Interviewer: The target is a DUF6968 domain-containing protein from Nocardia: MIVTSAGSARSALIGSRKFDDRNGVPVTVEVDQPVYDDANGCWRCVWRIGGLGRGIEPFDGFGLGEDSMEALMYALWGVEAVLSAPRNDPPVTRHGTTDLGLPRNSTPPLSDEYRNLFEGMLPPHE

The starting minibinder is: MSKMARIVKDYLNKVFENAKKDPEKRVKTPLDRLILNRIQMIMFHVDDYSNEQIKRAIKVLKELLKKPEVIEDVKEAIRLTIELLEETLKENQ

Predicted complex (target, then binder):
Amino acid sequence: MIVTSAGSARSALIGSRKFDDRNGVPVTVEVDQPVYDDANGCWRCVWRIGGLGRGIEPFDGFGLGEDSMEALMYALWGVEAVLSAPRNDPPVTRHGTTDLGLPRNSTPPLSDEYRNLFEGMLPPHE
Amino acid sequence: MSKMARIVKDYLNKVFENAKKDPEKRVKTPLDRLILNRIQMIMFHVDDYSNEQIKRAIKVLKELLKKPEVIEDVKEAIRLTIELLEETLKENQ
Repeated sequence: MIVTSAGSARSALIGSRKFDDRNGVPVTVEVDQPVYDDANGCWRCVWRIGGLGRGIEPFDGFGLGEDSMEALMYALWGVEAVLSAPRNDPPVTRHGTTDLGLPRNSTPPLSDEYRNLFEGMLPPHE
Repeated sequence: MSKMARIVKDYLNKVFENAKKDPEKRVKTPLDRLILNRIQMIMFHVDDYSNEQIKRAIKVLKELLKKPEVIEDVKEAIRLTIELLEETLKENQ
């Protein structure tokens, strides 16, 4: 793992993707190796998007999970949701289409009580 | 990004920083984690939701505020997210 100069250890990059140029700039995604956050007792997977042009800097986020796989899956779902947002104009494309090759929409297993609560919050509109 | 959405984003980072300073503010349960994951998605997509989706999200978030197992910092993130959603609903109507 390569530690950056940002004042805390930064996870190693494990995945990246370049999307079609949009408004003259490439849209890019970087996803870091999930790491266990000892202070919070959960896994966290950090991601960054470049070139999207929505006035957000830094454009970054995370996925949280009980294990590293879950954190990674939430991170990838979050990336997909941002890139596919209808307000991106023009839309982000990959190989000329809006099929970005990222996993979409998943509901984690929950107790019946929590499932009923979370199903009341709809996923982002396509 | 709206001002309220930036406030929500900044508070999500503060939740993790507060846990470093105070073990009682640790994100304790699977429910806390799921709420934080979902709040992030709401924050990124609030302008893409229909008014009906906004109203349903507010209803669910208010129910989550009643859950004693949700830690106070996550409840504050919920309150800020409700404020974001209510602001957006007013702008749409």

Where do they meet?

Designer: The binder's first helix lies against the target's strands, around F62. Its second runs from those strands across the target's helix bearing Y74, W77 and A81, and its third meets target L117, F118 and M121. The structures are computed, and every effect on binding comes from calculation rather than experiment.

Interviewer: Take the binder substitutions L31F+V60F. Would they be worth keeping?

Designer: L31 touches target Y114 and F118, and V60 touches target L117, G120 and M121. No, predicted binding declines. F31 trades target Y114 for L117, while F60 has no stable contact. The rings may fit poorly, though neither is tested alone.

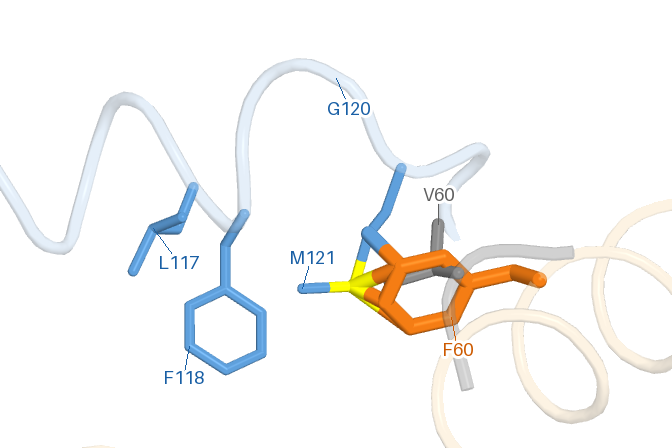
V60F near target L117, G120 and M121, with the old side chain gray, the new one orange and target residues blue. Throughout, dashed lines are the polar contacts of just the one model drawn; the text goes by what most predictions agree on, which may be fewer bonds.

Interviewer: Is D48V+K67N likely to hurt the interaction?

Designer: D48 rests against target P86 and R87, and K67 forms a salt bridge with target E113. Yes, it is predicted to hurt. V48 keeps only the proline contact and N67 loses the bridge, so removing these charges may cost useful attraction.

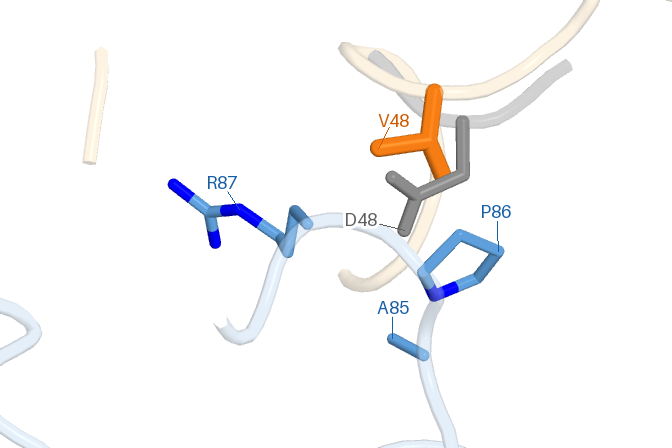
D48V beside target P86 and R87.

Interviewer: What's the verdict on F16W?

Designer: F16, in the first helix, lies against target R44, F62 and L64. Neutral: computed binding is about the same. W16 hydrogen-bonds to target D37 and N40 but leaves F62, so gains and losses plausibly cancel.

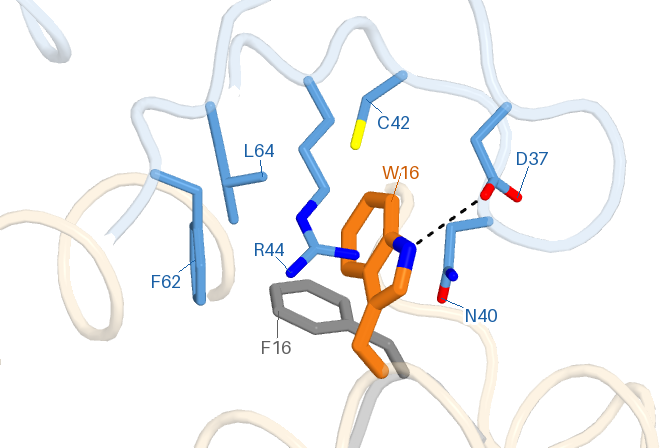
F16W among target D37, N40, R44 and F62.

Interviewer: If F16Q+R38F were adopted, would it be worth keeping?

Designer: F16 has those same strand contacts, and R38, in the second helix, hydrogen-bonds to the backbone of target M121. Yes, predicted binding improves, and this becomes the working design. F38 nestles among target W77, L110, F118, M121 and L122, a hydrophobic pocket that probably suits a ring better than a charge. Q16 hydrogen-bonds to target R44 and N40, so the credit cannot be assigned to one substitution.

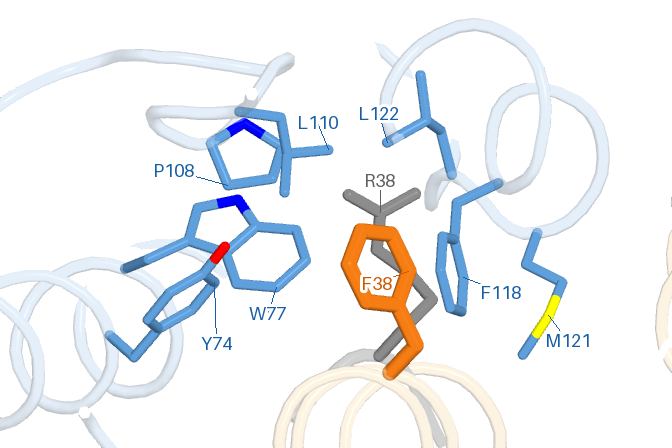
R38F among target W77, L110, F118, M121 and L122.

Interviewer: Could you tell me whether Q16I is likely to hurt?

Designer: Besides making those hydrogen bonds, Q16 touches target F62. No, the prediction is that it helps, and I16 joins the working design. It keeps the backbone bond to target N40 and contacts target R44, F62 and L64. Covering this surface with a nonpolar group seems worth more than the lost bond to arginine.

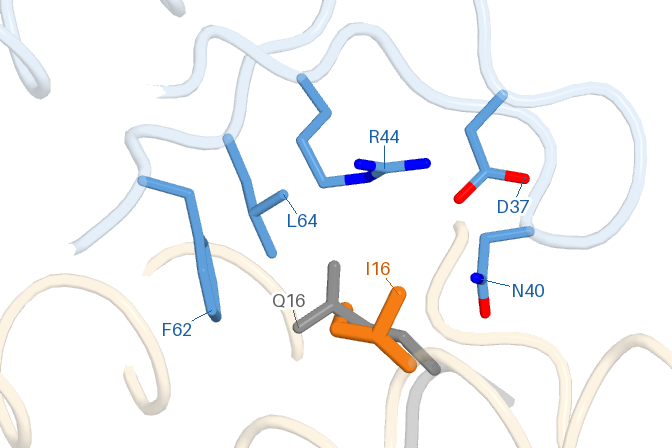
Q16I against target R44, F62 and L64.

Interviewer: What's the verdict on N37S+F38M?

Designer: N37 hydrogen-bonds to the backbone of target L64 and touches target Y74, while F38 occupies the hydrophobic pocket. Unfavourable, with weaker predicted binding. S37 loses the bond, probably being too short, and M38 misses target L110. Either loss could be responsible.

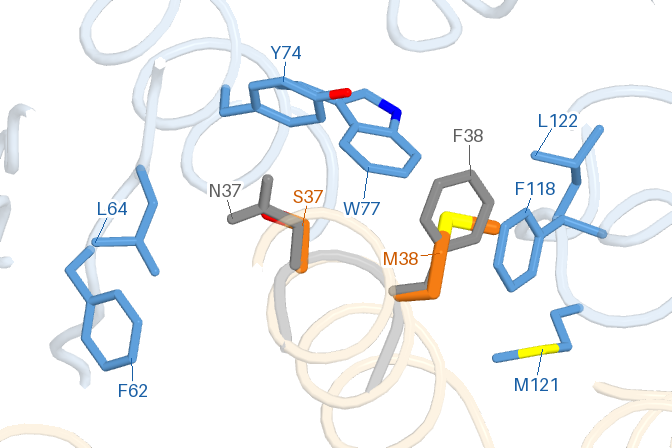
N37S+F38M near target L64, Y74, W77 and F118.

Interviewer: Would R26K be worth adopting?

Designer: R26, in a loop, touches target A39 and N40 and bonds to the alanine's backbone. Not especially; modelled binding barely changes. K26 keeps both neighbours without the hydrogen bond, suggesting that bond matters little.

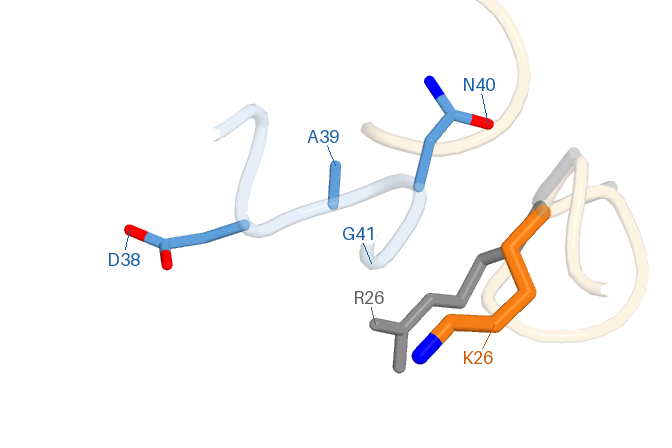
R26K beside target A39 and N40.

Interviewer: Is R26K+M43V likely to do harm?

Designer: The working design still has R26 on that target loop, and M43 only grazes target R87. No, the interaction is expected to stay the same. K26 behaves as before and V43 finds no lasting partner, so both positions look peripheral.

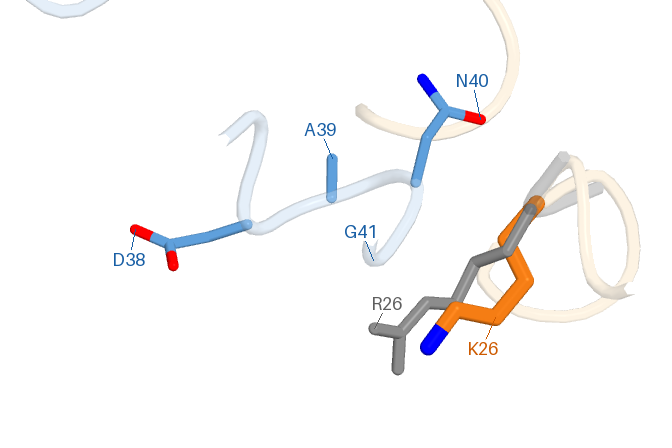
R26K near target D38, A39, N40 and G41.

Interviewer: And the verdict on L36M?

Designer: L36, in the second helix, leans on target L64. Neutral, with predicted binding essentially unchanged. M36 also reaches target F62, but the cost of ordering a more flexible side chain may offset that.

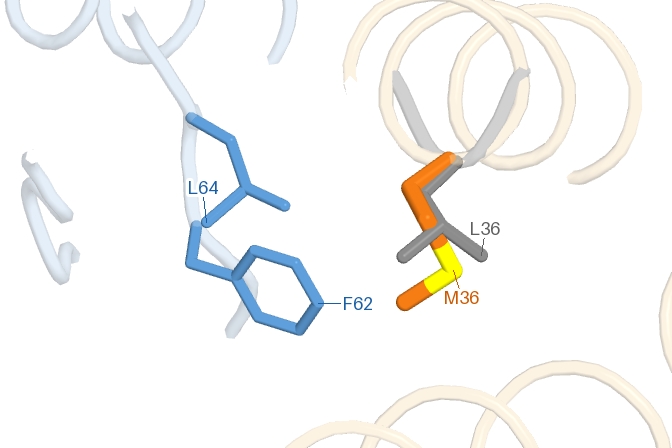
L36M against target F62 and L64.

Interviewer: If D48Y were adopted, would it earn its place?

Designer: In the working design, D48 touches target P86. Not especially; computed binding hardly moves. Y48 adds a hydrogen bond to the backbone of target S84 and reaches target P124. The contacts don't explain why this brings no gain.

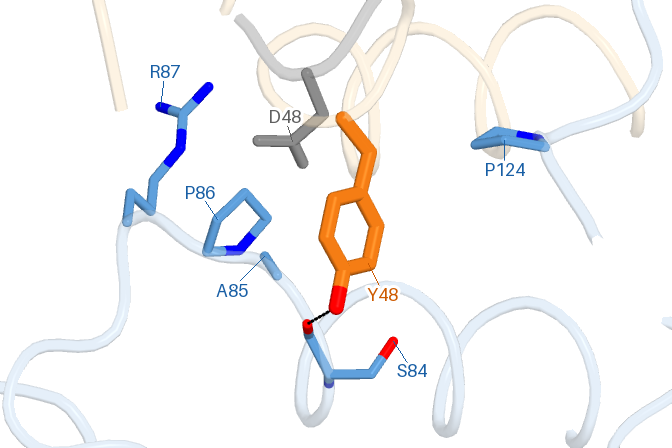
D48Y near target S84, P86 and P124.

Interviewer: Is I39K likely to hurt the interaction?

Designer: I39, in the second helix, only brushes target M121. Yes, predicted binding is far weaker. K39 has no settled target contact, and the interface changes hardly account for so large a drop. Perhaps isoleucine supports the binder's own core, where a charge would be costly.

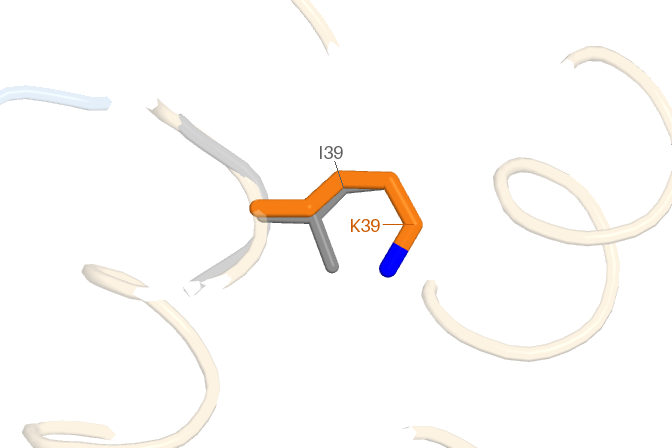
I39K, with no target residue close enough to be drawn.

Interviewer: What's the verdict on V27P+L34F?

Designer: The backbone of loop residue V27 hydrogen-bonds to target N40, and L34 sits among target Y74, L110, Y114 and F118. Strongly unfavourable, with much weaker modelled binding. Binder positions 27 and 16 both lose their backbone bonds to target N40, while F34 leaves target Y114 and reaches W77 and P108. Proline, which is rigid and lacks an amide hydrogen, may disrupt the loop, or the larger ring may shift the helix.

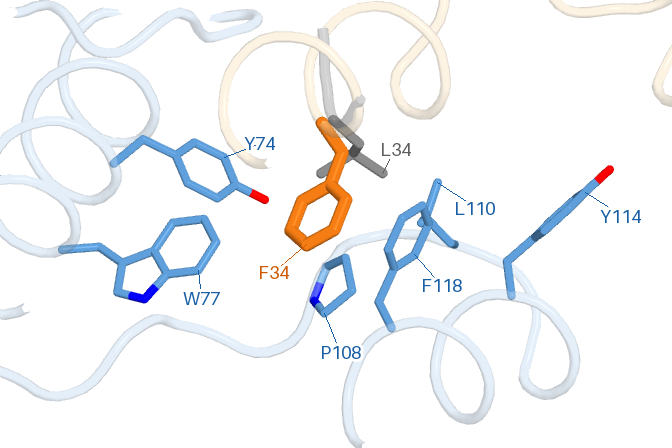
L34F among target Y74, W77, L110 and F118.

Interviewer: Would M41Y+H45R be worth keeping?

Designer: Both lie in the second helix, where M41 touches target W77 and A81, and H45 touches that same alanine. Yes, predicted binding improves, and both enter the working design. Y41 keeps the old contacts and adds target L122 and P123, while R45 extends to target A85. Together they probably cover more of the target's helix and tail, though their separate shares are unknown.

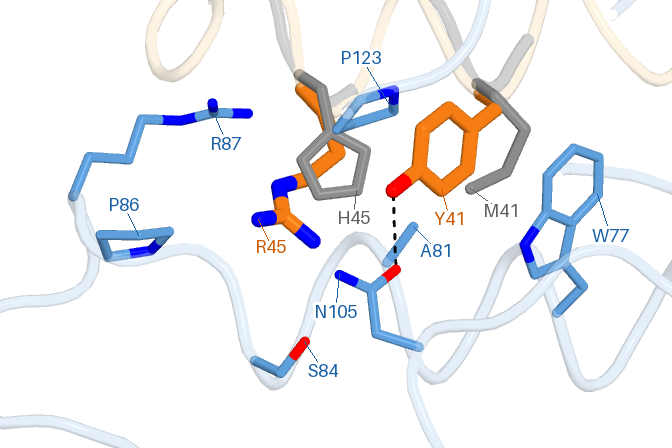
M41Y+H45R near target W77, A81 and P123.

Interviewer: Could A19H+R45N hurt the interaction?

Designer: A19, in the first helix, touches target A39, and R45 lies along target A81 and A85. Yes, it is expected to hurt. H19 exchanges its alanine neighbour for a hydrogen bond to target N40, while N45 scarcely reaches target A81. Lost reach is a plausible cause, but the histidine may contribute.

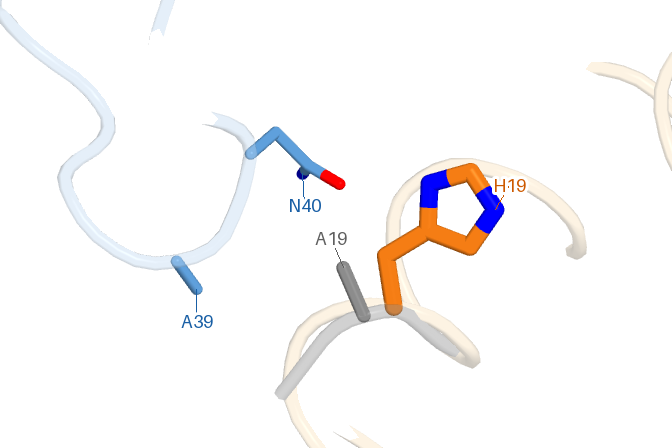
A19H beside target A39 and N40.

Interviewer: Your verdict on R33N?

Designer: R33, early in the second helix, stretches over target C42, L64, G65 and E66. Neutral: predicted binding holds level. N33 retains target C42 and L64, suggesting that arginine's charge and full length are dispensable here.

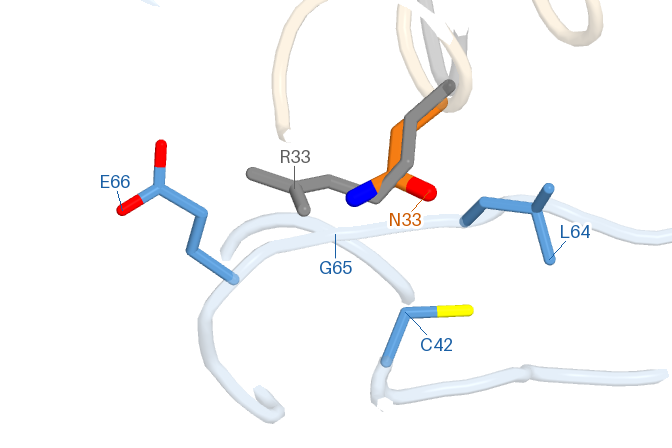
R33N near target C42, L64, G65 and E66.

Interviewer: If I16Y+I42L were adopted, would it be worth keeping?

Designer: I16 contacts target R44, F62 and L64, with its backbone bonded to target N40, and I42 touches target M121. No, computed binding declines. Y16 reaches target D37 but gives up F62 and the backbone bond, while L42 only skims the methionine. Since tryptophan is tolerated at 16 in the starting design, bulk alone is a doubtful explanation, and I42L may matter too.

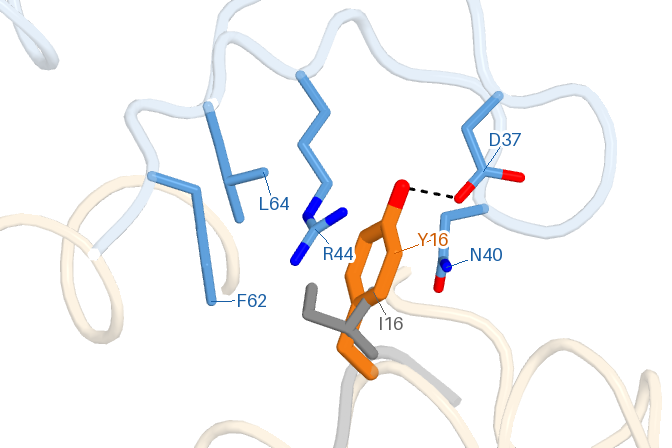
I16Y among target D37, N40, R44 and F62.

Interviewer: Is R6F+L64K likely to hurt?

Designer: R6 touches target I56, and the binder's own L64, in the third helix, meets target L117 and F118. Yes, the prediction is weaker binding. F6 makes no persistent contact, and binder K64, L31 and I35 all lose target F118. A charge beside this hydrophobic patch may unsettle it, although the lysine is not tested alone.

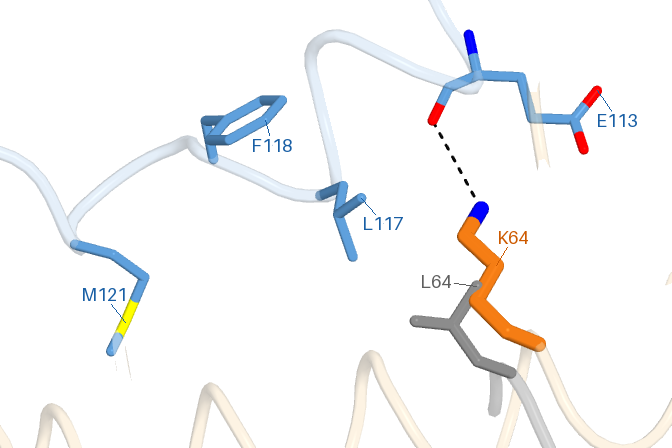
Binder L64K near target L117 and F118.

Interviewer: What's the verdict on K9H+L61I?

Designer: K9 forms a salt bridge with target D60, and L61 touches target M121. Neutral, with modelled binding about level. H9 hydrogen-bonds to the same aspartate and I61 keeps the methionine contact, so each apparently stands in for the old residue.

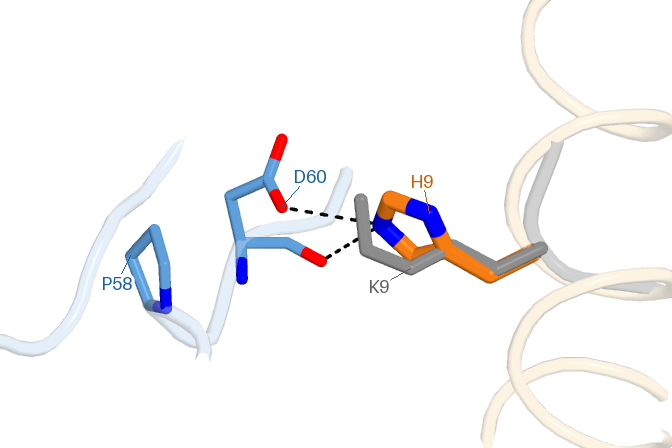
K9H beside target P58 and D60.

Interviewer: Would R33I+L34I be worth adopting?

Designer: R33 still spans target C42, L64, G65 and E66, and L34 meets target Y74, L110, Y114 and F118. No, predicted binding declines. I33 keeps its neighbours, but I34 loses both tyrosines while gaining target P109, and binder V27 lets go of target N40. Isoleucine's branching near the backbone may fit poorly at 34, though I33 could share the blame.

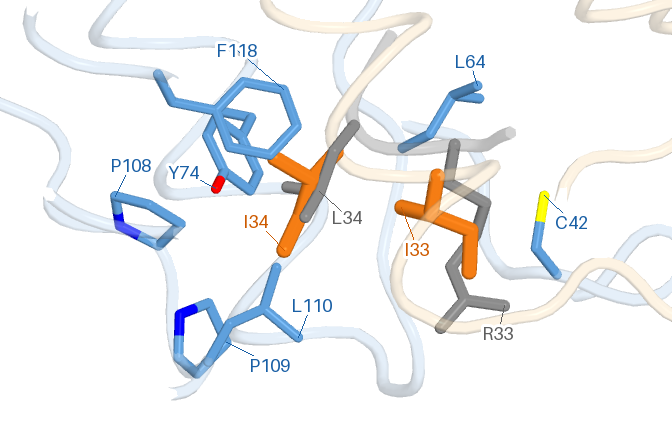
R33I+L34I near target C42, L64, Y74, L110 and F118.

Interviewer: Which design comes out best overall?

Designer: The one carrying F16I+R38F+M41Y+H45R relative to the start. Its predicted binding is far better, and its interface is modelled with confidence: MSKMARIVKDYLNKVIENAKKDPEKRVKTPLDRLILNFIQYIMFRVDDYSNEQIKRAIKVLKELLKKPEVIEDVKEAIRLTIELLEETLKENQ

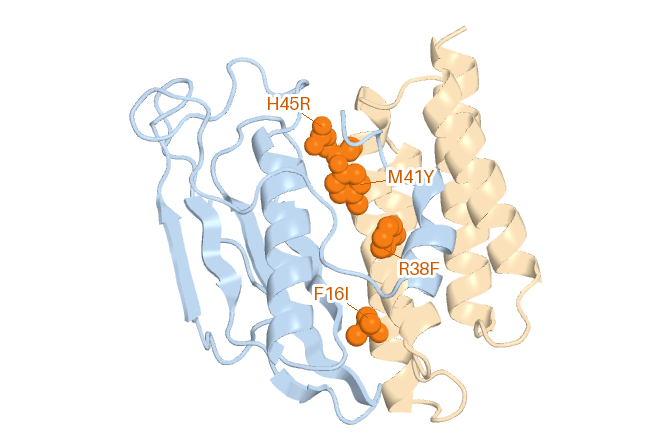
The whole final complex, with the target pale blue, the binder pale orange and the side chains that differ from the start as orange spheres.

Interviewer: So what does this target want from a binder?

Designer: The predictions favour a second helix that carries most of the interface with well-fitted hydrophobic side chains. That means leucine at 34 against target Y74 and F118, phenylalanine at 38 in the pocket around target W77 and M121, and tyrosine at 41 reaching target P123. A long side chain at 45 lies along target A81 and A85, while binder N37 and Q40 hydrogen-bond to the backbone of the target's strand. Much of this evidence comes from paired substitutions, so individual preferences remain inferences.

On either side, they favour isoleucine over glutamine at 16, a loop that keeps its backbone bond to target N40, and aliphatic residues at binder 60 and 64 facing the target's helix from L117 to M121. Binder positions 9, 26, 36, 43 and 61 tolerate the replacements tried, and extra hydrogen bonds do not reliably help.

The predictions weigh most heavily against lysine at 39, despite its slight contact with the target, and against proline at 27 combined with phenylalanine at 34. They also disfavour the pairs that shorten 37 or 45, enlarge 31 and 60, or put a charge at binder 64.